Mutations in an antibody Fv against Proteinivorax thiamine diphosphokinase

Target, the enzyme or one domain of it: MIYLFLNGDVPAKSDYYKAQPHKVIAVDGGFNKIPKTLQADILIGDMDSVKKVPIVKTIKHPVEKNQSDLELALEYIFNNHSIKEKIVVFGLTGGRVDHQLFNLFVLREYAKKIDFICETEKEKILVTKGDSLIKNFKGKTFSIFPLEDYQKITIRGAKYPLKEKKINMGDSLTLSNVCIDEELFVYSKGVVAIIINK

Starting antibody: VH: EVQLQESGPGLVKPSETLSLTCTVSGDSISKYLLNWIRQPPGRALEWMGYIDTVGDTSYSLSLRSRITISRDTSKNQYSLRLSSVTAADTAMYYCALESHDTDRIDYWGQGTTVTVSS VL: DIVLTQSPSSLSASVGDRVTITCRASESALKFGKNYLHWFQQKPGKAPKLLIYLASNLQSGVPSRFSGSGSGTDFTLTISSLQPEDFATYYCQQINPNTDTFGQGTKLEIK

In silico complex, binder last:
Amino acid sequence: MIYLFLNGDVPAKSDYYKAQPHKVIAVDGGFNKIPKTLQADILIGDMDSVKKVPIVKTIKHPVEKNQSDLELALEYIFNNHSIKEKIVVFGLTGGRVDHQLFNLFVLREYAKKIDFICETEKEKILVTKGDSLIKNFKGKTFSIFPLEDYQKITIRGAKYPLKEKKINMGDSLTLSNVCIDEELFVYSKGVVAIIINK
Amino acid sequence: EVQLQESGPGLVKPSETLSLTCTVSGDSISKYLLNWIRQPPGRALEWMGYIDTVGDTSYSLSLRSRITISRDTSKNQYSLRLSSVTAADTAMYYCALESHDTDRIDYWGQGTTVTVSS
Amino acid sequence: DIVLTQSPSSLSASVGDRVTITCRASESALKFGKNYLHWFQQKPGKAPKLLIYLASNLQSGVPSRFSGSGSGTDFTLTISSLQPEDFATYYCQQINPNTDTFGQGTKLEIK
């Protein structure tokens, strides 16, 4: 697994903090968000938001670029690591709203090819396409947030199941569902955010 | 030198469970995605699934309801279970190690033939 | 599911011939500037052997007469001068984050 720390709010505790990732990558001020049990291997981006000088590999770029620091971090990952490497994102939410929205749509573009696991204090967020099988959330609420138009969504193991339902961005049909089985199955034709409350 | 050896029963009765073990020497299985791949007689290779470096599994859609891959890092072994077998499951079965950072299979076992017959 | 279609299904050629085998993917193998498609050689009774990785990179220890090309959905394996030891079945493989797929194979026979 590769852990990616953005500059939003990170959970105080996570089972991921007890694991041994292959790399810990900080983006901008995300360096200051890393829990004490982990240490950044790589810092990417503008040093302006870093509270202390890092003793790690640093990849700097000009402030005025065509790509965000998140995009550069993702390109670094895929140039240096397996396409099958799982990416866990911390700090996606809880910072500036404009950064949060931009970062989500960056993740959407990459999720056309790979999956992201985003961890917050209160949610697990999957940014994904195709088949998803989700375990250990029986009784928890969840939403499916379409990130592309012309979706076809199937949900099994939920209070409000769907079969091949056509959905567009902005539709609220997939808001506030409940896991009723040990396994939740979701299929989506295009990229969605599956947001599961802990 | 990394070596893989498949082992298990060569004959399985229909409706029973096919069970194979891959024993690895020369490196730790914890560094690899641990694949099972099969080949029916005279037919193409079929990817069955893997278990990754953190213990998560990915399975082919056609086998997902019947397959389980597990590992035992203390014995440097991983295993395949395929339930409710039919004659269509008769094949050469390979274990294969895929490096977590290369996106390719680096090591193959020699294969073991499993025949499903009454 | 992703389907890889190889052409031809079989062919015969003579030692010294240039041989080409194609692989067409139902979904693009191009992700993040890399083509996640590999070529394998399999001789009868033996496990597959990696020849070409990421469409065009020659695996260590593989003779330079083997080469790969293509991008996206269309890929080619080339043997520039066929040798007697090149009798085999050749497979393409596409790698995806949660799935792998093999082509149906191409059997190469000597005349």

Heavy- and light-chain residues carry the prefixes H: and L: and are numbered sequentially along each chain; unprefixed residues belong to the target. All structures and binding outcomes are computed, and none has been measured.

The site centres on a target loop running from His81 to Lys86. In the starting design, which is the first baseline, H:Glu98 and L:Asp100 form salt bridges with Lys84, while H:Asp52 and H:Asp56 pair with Lys86. CDR-H3 hydrogen-bonds to Ser82, and CDR-L1 lies against Phe78, Ile83, Tyr110 and Lys113.

1. The variant combining H:Tyr32 to Asn, H:Thr53 to Ser and L:Asn96 to Ser shows reduced predicted binding. H:32 has no stable contact in either form, H:53 loses a glancing contact with His22, and L:96 still only grazes Ile83 and Lys84. These peripheral changes do not explain the decline, and the baseline stays.

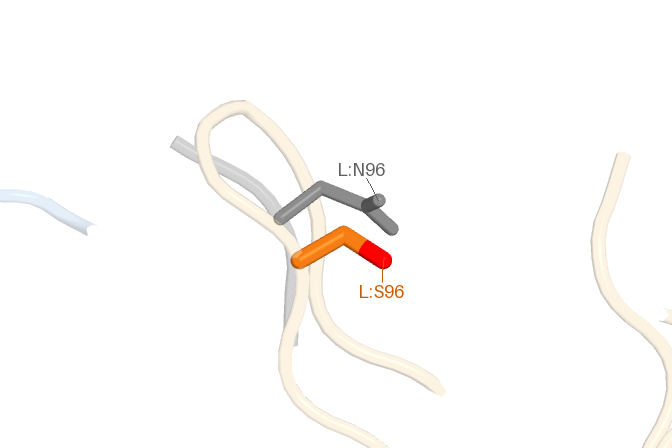
L:Asn96 to Ser, with the old side chain gray and the new one orange; target residues, blue in the close-ups, are too distant to appear here. Throughout, dashed lines are the polar contacts of just the one model drawn; a bond that most other predictions lack is treated as absent in the text.

2. H:Asp101 to Thr with L:Asn96 to Asp leaves the modelled binder about as sticky as before. H:Thr101 brushes Asn80 and His81 as well as Ser82, and L:Asp96 forms no salt bridge despite lying near Lys84. L:Leu30 gains a backbone hydrogen bond to Lys113 while L:Lys34 releases Asn79, changes that may offset each other. Neither mutation is kept.

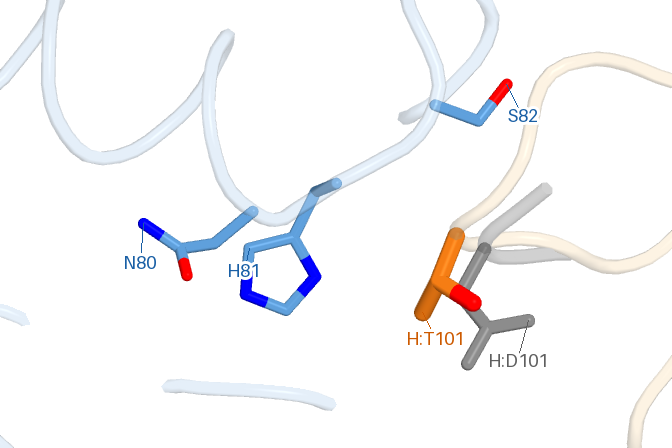
H:Asp101 to Thr, shown with Asn80, His81 and Ser82.

3. For H:Glu98 to Asp, H:Asp103 to Glu and L:Tyr36 to Thr, the predicted verdict is essentially steady binding. The shorter H:Asp98 keeps the Lys84 salt bridge but loses its packing there. The longer H:Glu103 still bonds to the Ile83 backbone, though no longer to Ser82, and L:Thr36 still rests on Ile83. The pose shifts, with new contacts at Tyr16, His22 and Lys135 perhaps compensating for lost ones. The baseline is retained.

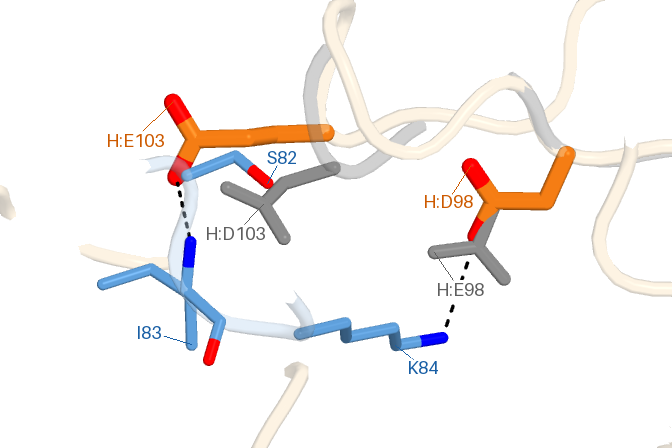
H:Asp103 to Glu and H:Glu98 to Asp with Ser82, Ile83 and Lys84, the old binder overlaid on the new pose.

4. The variant carrying H:His100 to Asn, H:Asp103 to Val and L:Phe32 to Tyr shows weaker computed binding. H:Asn100 loses the histidine's His22 packing and backbone bond to Ser82. H:Val103 lies against Ile83 and Lys84, but its nonpolar side chain cannot replace the aspartate's hydrogen bonds. As the pose shifts, L:Tyr32 leaves the Phe78, Ile83 and Tyr110 patch for His81 and a bond to the Lys113 backbone. Any of these losses could be responsible, and the variant is dropped.

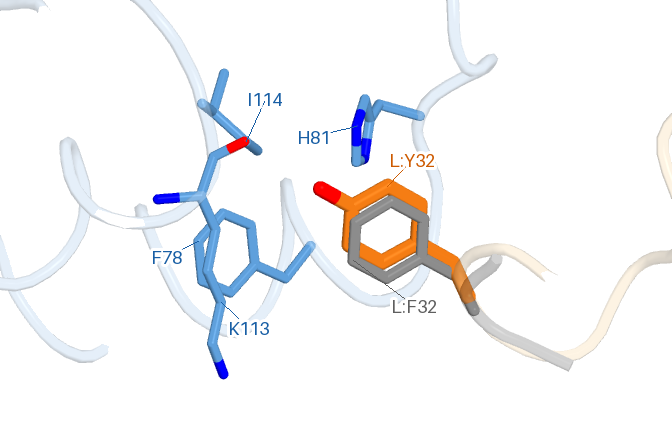
L:Phe32 to Tyr with Phe78, His81, Lys113 and Ile114, the old binder overlaid on the new pose.

5. H:Glu98 to Gln with H:His100 to Leu renders the binder stickier in the model. H:Gln98 gives up a salt bridge but remains against Lys84. H:Leu100 trades His22 for Lys84 and Glu85, whose side-chain carbons may suit a nonpolar partner, and keeps a backbone bond to Ser82. New hydrogen bonds join H:Asp101 to His22, the H:Thr102 backbone to Ser82, and the L:Asn96 backbone to Lys84. A better-seated CDR-H3 plausibly outweighs the lost charge pair, and both mutations enter the baseline.

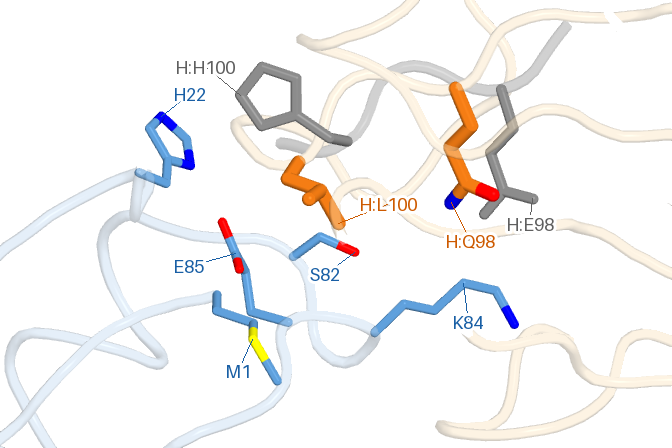
H:His100 to Leu and H:Glu98 to Gln, shown with Met1, His22, Ser82, Lys84 and Glu85.

6. For H:Asp56 to Glu, H:Asp101 to Ser and L:Tyr36 to Asn, the computed verdict is greatly worsened binding. H:Glu56 preserves the Lys86 salt bridge. However, H:Ser101 loses the His22 bond, neighbouring H:Thr102 releases Ser82, and the small, polar L:Asn36 hardly reaches Ile83. The cost may come from loosening both loops at once. The baseline stands.

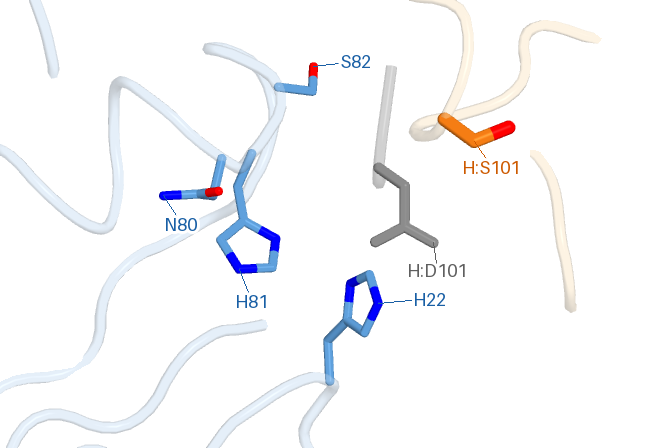
H:Asp101 to Ser, shown with His22, Asn80, His81 and Ser82.

7. The variant with H:Asp52 to Leu, H:Asp56 to Ser and L:Tyr36 to His shows lower predicted affinity. L:His36 maintains the Ile83 contact, but both CDR-H2 salt bridges to Lys86 disappear. CDR-H3 also rearranges, with H:Asp101 bonding to His81 and Ser82 as H:Thr102 lets go. Leaving Lys86 without its acidic partners is a likely cause, and nothing is carried forward.

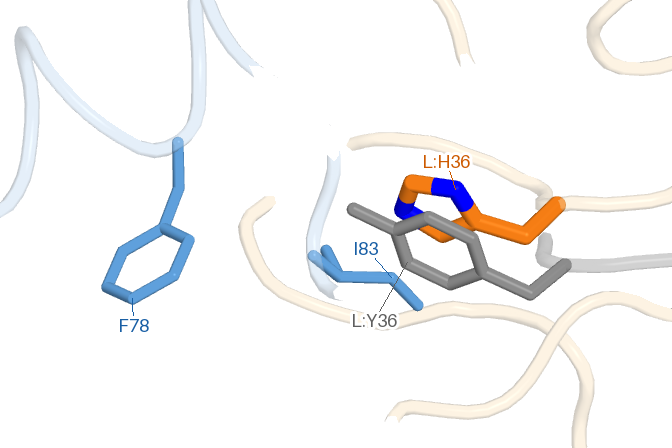
L:Tyr36 to His, shown with Phe78 and Ile83.

8. Together, H:Val54 to Phe, H:Leu100 to Asn and L:Tyr36 to Leu make the modelled binder far less sticky. The larger H:Phe54 reaches Tyr16 as well as Met1, and L:Leu36 still contacts Ile83. H:Asn100 keeps the Ser82 backbone bond and Glu85 contact but exchanges Lys84 for His22, while the L:Thr99 backbone loses its bond to Lys84. A poorer fit around that lysine may contribute, though the contacts hardly account for so large a drop. The baseline is unchanged.

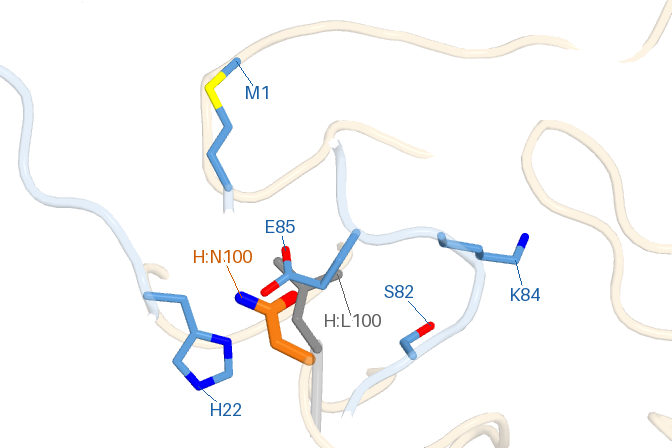
H:Leu100 to Asn, shown with Met1, His22, Ser82, Lys84 and Glu85.

9. For H:Thr102 to Ala with L:Asp100 to Leu, the predicted verdict is sharply worsened binding. H:Ala102 loses the backbone bond to Ser82, perhaps because the threonine side chain helps shape the loop. L:Leu100 lies against Lys84 but cannot balance its charge. With H:98 already neutral, this removes the lysine's last salt bridge, probably a substantial cost. Both mutations are discarded.

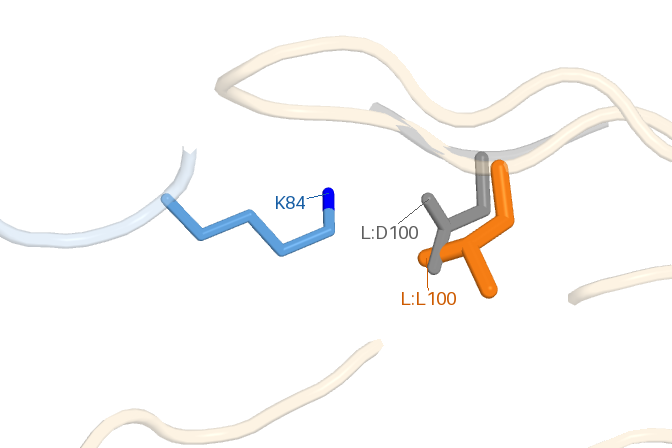
L:Asp100 to Leu, shown with Lys84.

10. The variant combining H:Tyr50 to Glu, H:Leu100 to His and L:Pro97 to Val shows much weaker computed binding. H:Glu50 adds a salt bridge to Lys84, but H:His100 turns from Lys84 and Glu85 back to His22, and L:Val97 keeps Ile114 while losing Ile83. The H:Asp101 and H:Thr102 hydrogen bonds also vanish. An extra charge pair apparently cannot make up for the poorer fit, and the baseline holds.

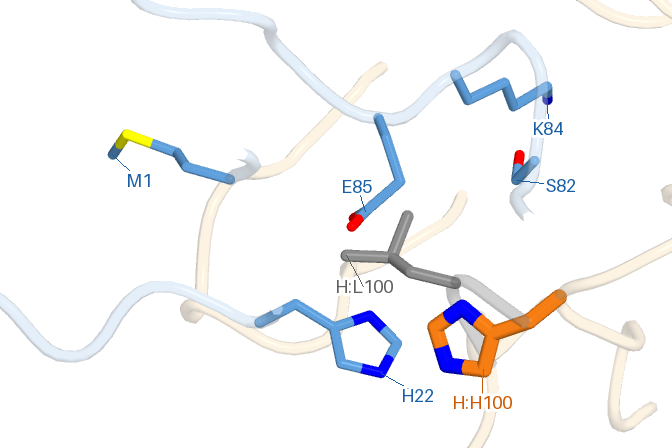
H:Leu100 to His, shown with Met1, His22, Ser82, Lys84 and Glu85.

11. H:Asp101 to Asn, L:Lys31 to Leu and L:Thr99 to Ser together render the binder stickier in the prediction. H:Asn101 preserves the His22 bond and L:Ser99 the backbone bond to Lys84, while H:Gln98 swaps Lys84 packing for a hydrogen bond to Ser82. L:Leu31 loses Ile83 but stays against Lys113, where it removes a positive charge from beside another. That relief may help, although no mutation is tested alone. All three join the baseline.

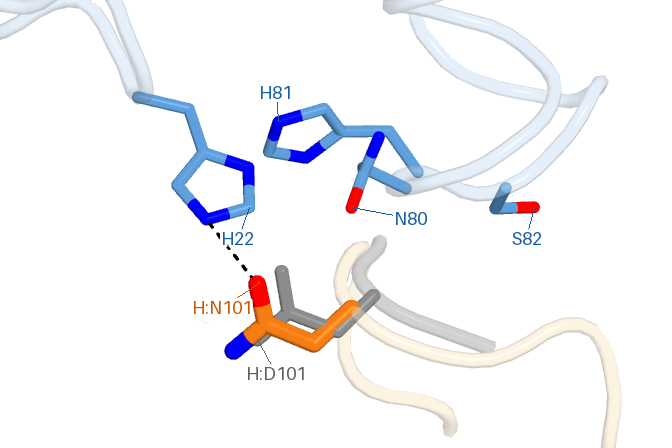
H:Asp101 to Asn, shown with His22, Asn80, His81 and Ser82.

12. For H:Thr102 to Asn with H:Asp103 to Asn, the modelled verdict is worsened binding. H:Asn102 has no stable contact, and H:Asn103 keeps its bond to Ser82 but loses the one to the Ile83 backbone. H:Gln98 and H:Leu100 also lose their Ser82 bonds, suggesting that the CDR-H3 network depends on its members acting together. The baseline is kept.

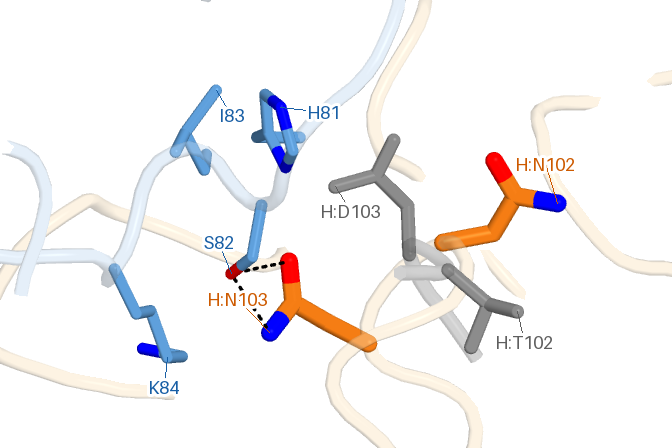
H:Asp103 to Asn and H:Thr102 to Asn, shown with His81, Ser82, Ile83 and Lys84.

13. The variant pairing H:Thr102 to Asn with L:Tyr36 to Phe shows reduced predicted binding. This time H:Asn102 retains the backbone bond to Ser82, and L:Phe36 rests on Ile83 as the tyrosine does. The contacts offer no explanation, although every replacement of H:Thr102 so far accompanies a decline. Neither mutation is adopted.

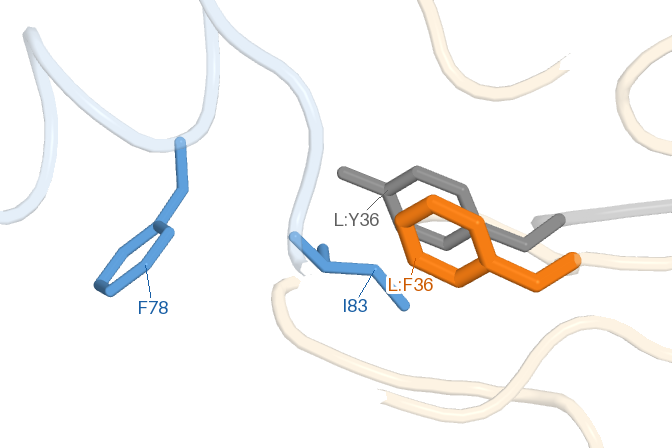
L:Tyr36 to Phe, shown with Phe78 and Ile83.

14. L:Leu30 to Asp, L:Tyr36 to Phe and L:Asn96 to Gly together make the modelled binder stickier. L:Asp30 brings a negative charge near Lys113 but only brushes it, and the L:Ser28 backbone gains a bond to that lysine. L:Phe36 now contacts Phe78 as well as Ile83, and L:Gly96 keeps its backbone bond to Lys84. Framework H:Arg64 reaches Phe185, albeit near the like-charged Arg156, while H:Asn101 releases His22. Since L:Phe36 also appears in variant 13, its value may depend on the accompanying mutations. All three are kept.

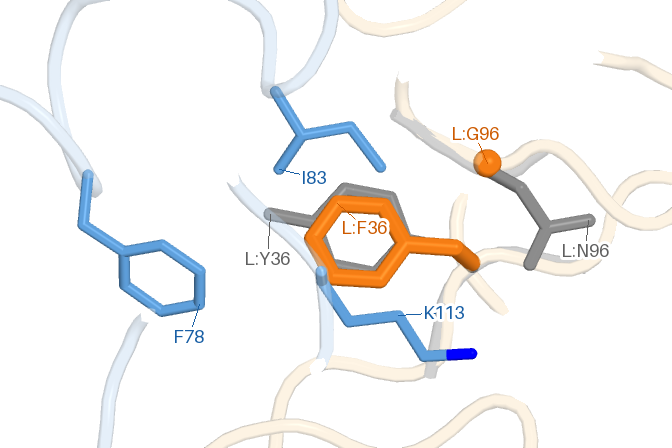
L:Tyr36 to Phe and L:Asn96 to Gly with Phe78, Ile83 and Lys113, the old binder overlaid on the new pose.

The best design combines the mutations of variants 5, 11 and 14. It has a confidently modelled interface and is predicted to bind far better than the start.

Final antibody: VH: EVQLQESGPGLVKPSETLSLTCTVSGDSISKYLLNWIRQPPGRALEWMGYIDTVGDTSYSLSLRSRITISRDTSKNQYSLRLSSVTAADTAMYYCALQSLNTDRIDYWGQGTTVTVSS VL: DIVLTQSPSSLSASVGDRVTITCRASESADLFGKNFLHWFQQKPGKAPKLLIYLASNLQSGVPSRFSGSGSGTDFTLTISSLQPEDFATYYCQQIGPNSDTFGQGTKLEIK

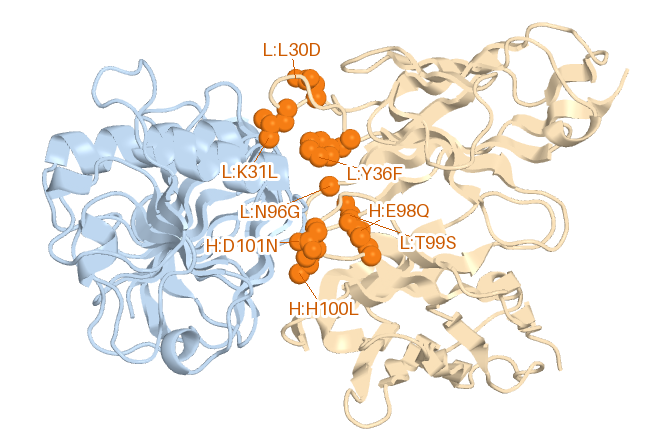
The final complex, with the target pale blue, the binder pale orange and side chains differing from the start as orange spheres.

Because mutations are always tested in groups, the preferences at single positions remain inferences. The predictions favor a binder that grips the target loop from Ser82 to Lys86. Ser82 takes hydrogen bonds from a CDR-H3 bearing H:Gln98, H:Leu100, H:Thr102 and H:Asp103, with the nonpolar leucine against Glu85. Lys84 suits an acid at L:100, packing from H:Leu33 and H:Tyr50, and backbone bonds from CDR-L3, while Lys86 suits acids at H:52 and H:56. The surface formed by Phe78, Ile83, Tyr110 and the Lys113 side chain favors nonpolar partners, supplied by L:Leu31, L:Phe32 and L:Phe36.

The predictions argue against stripping Lys84 or Lys86 of their acidic partners, placing Asn or His at H:100, and replacing H:Thr102 or neutralizing H:Asp103. They also give no support to adding salt bridges at Lys84 at the expense of loop fit.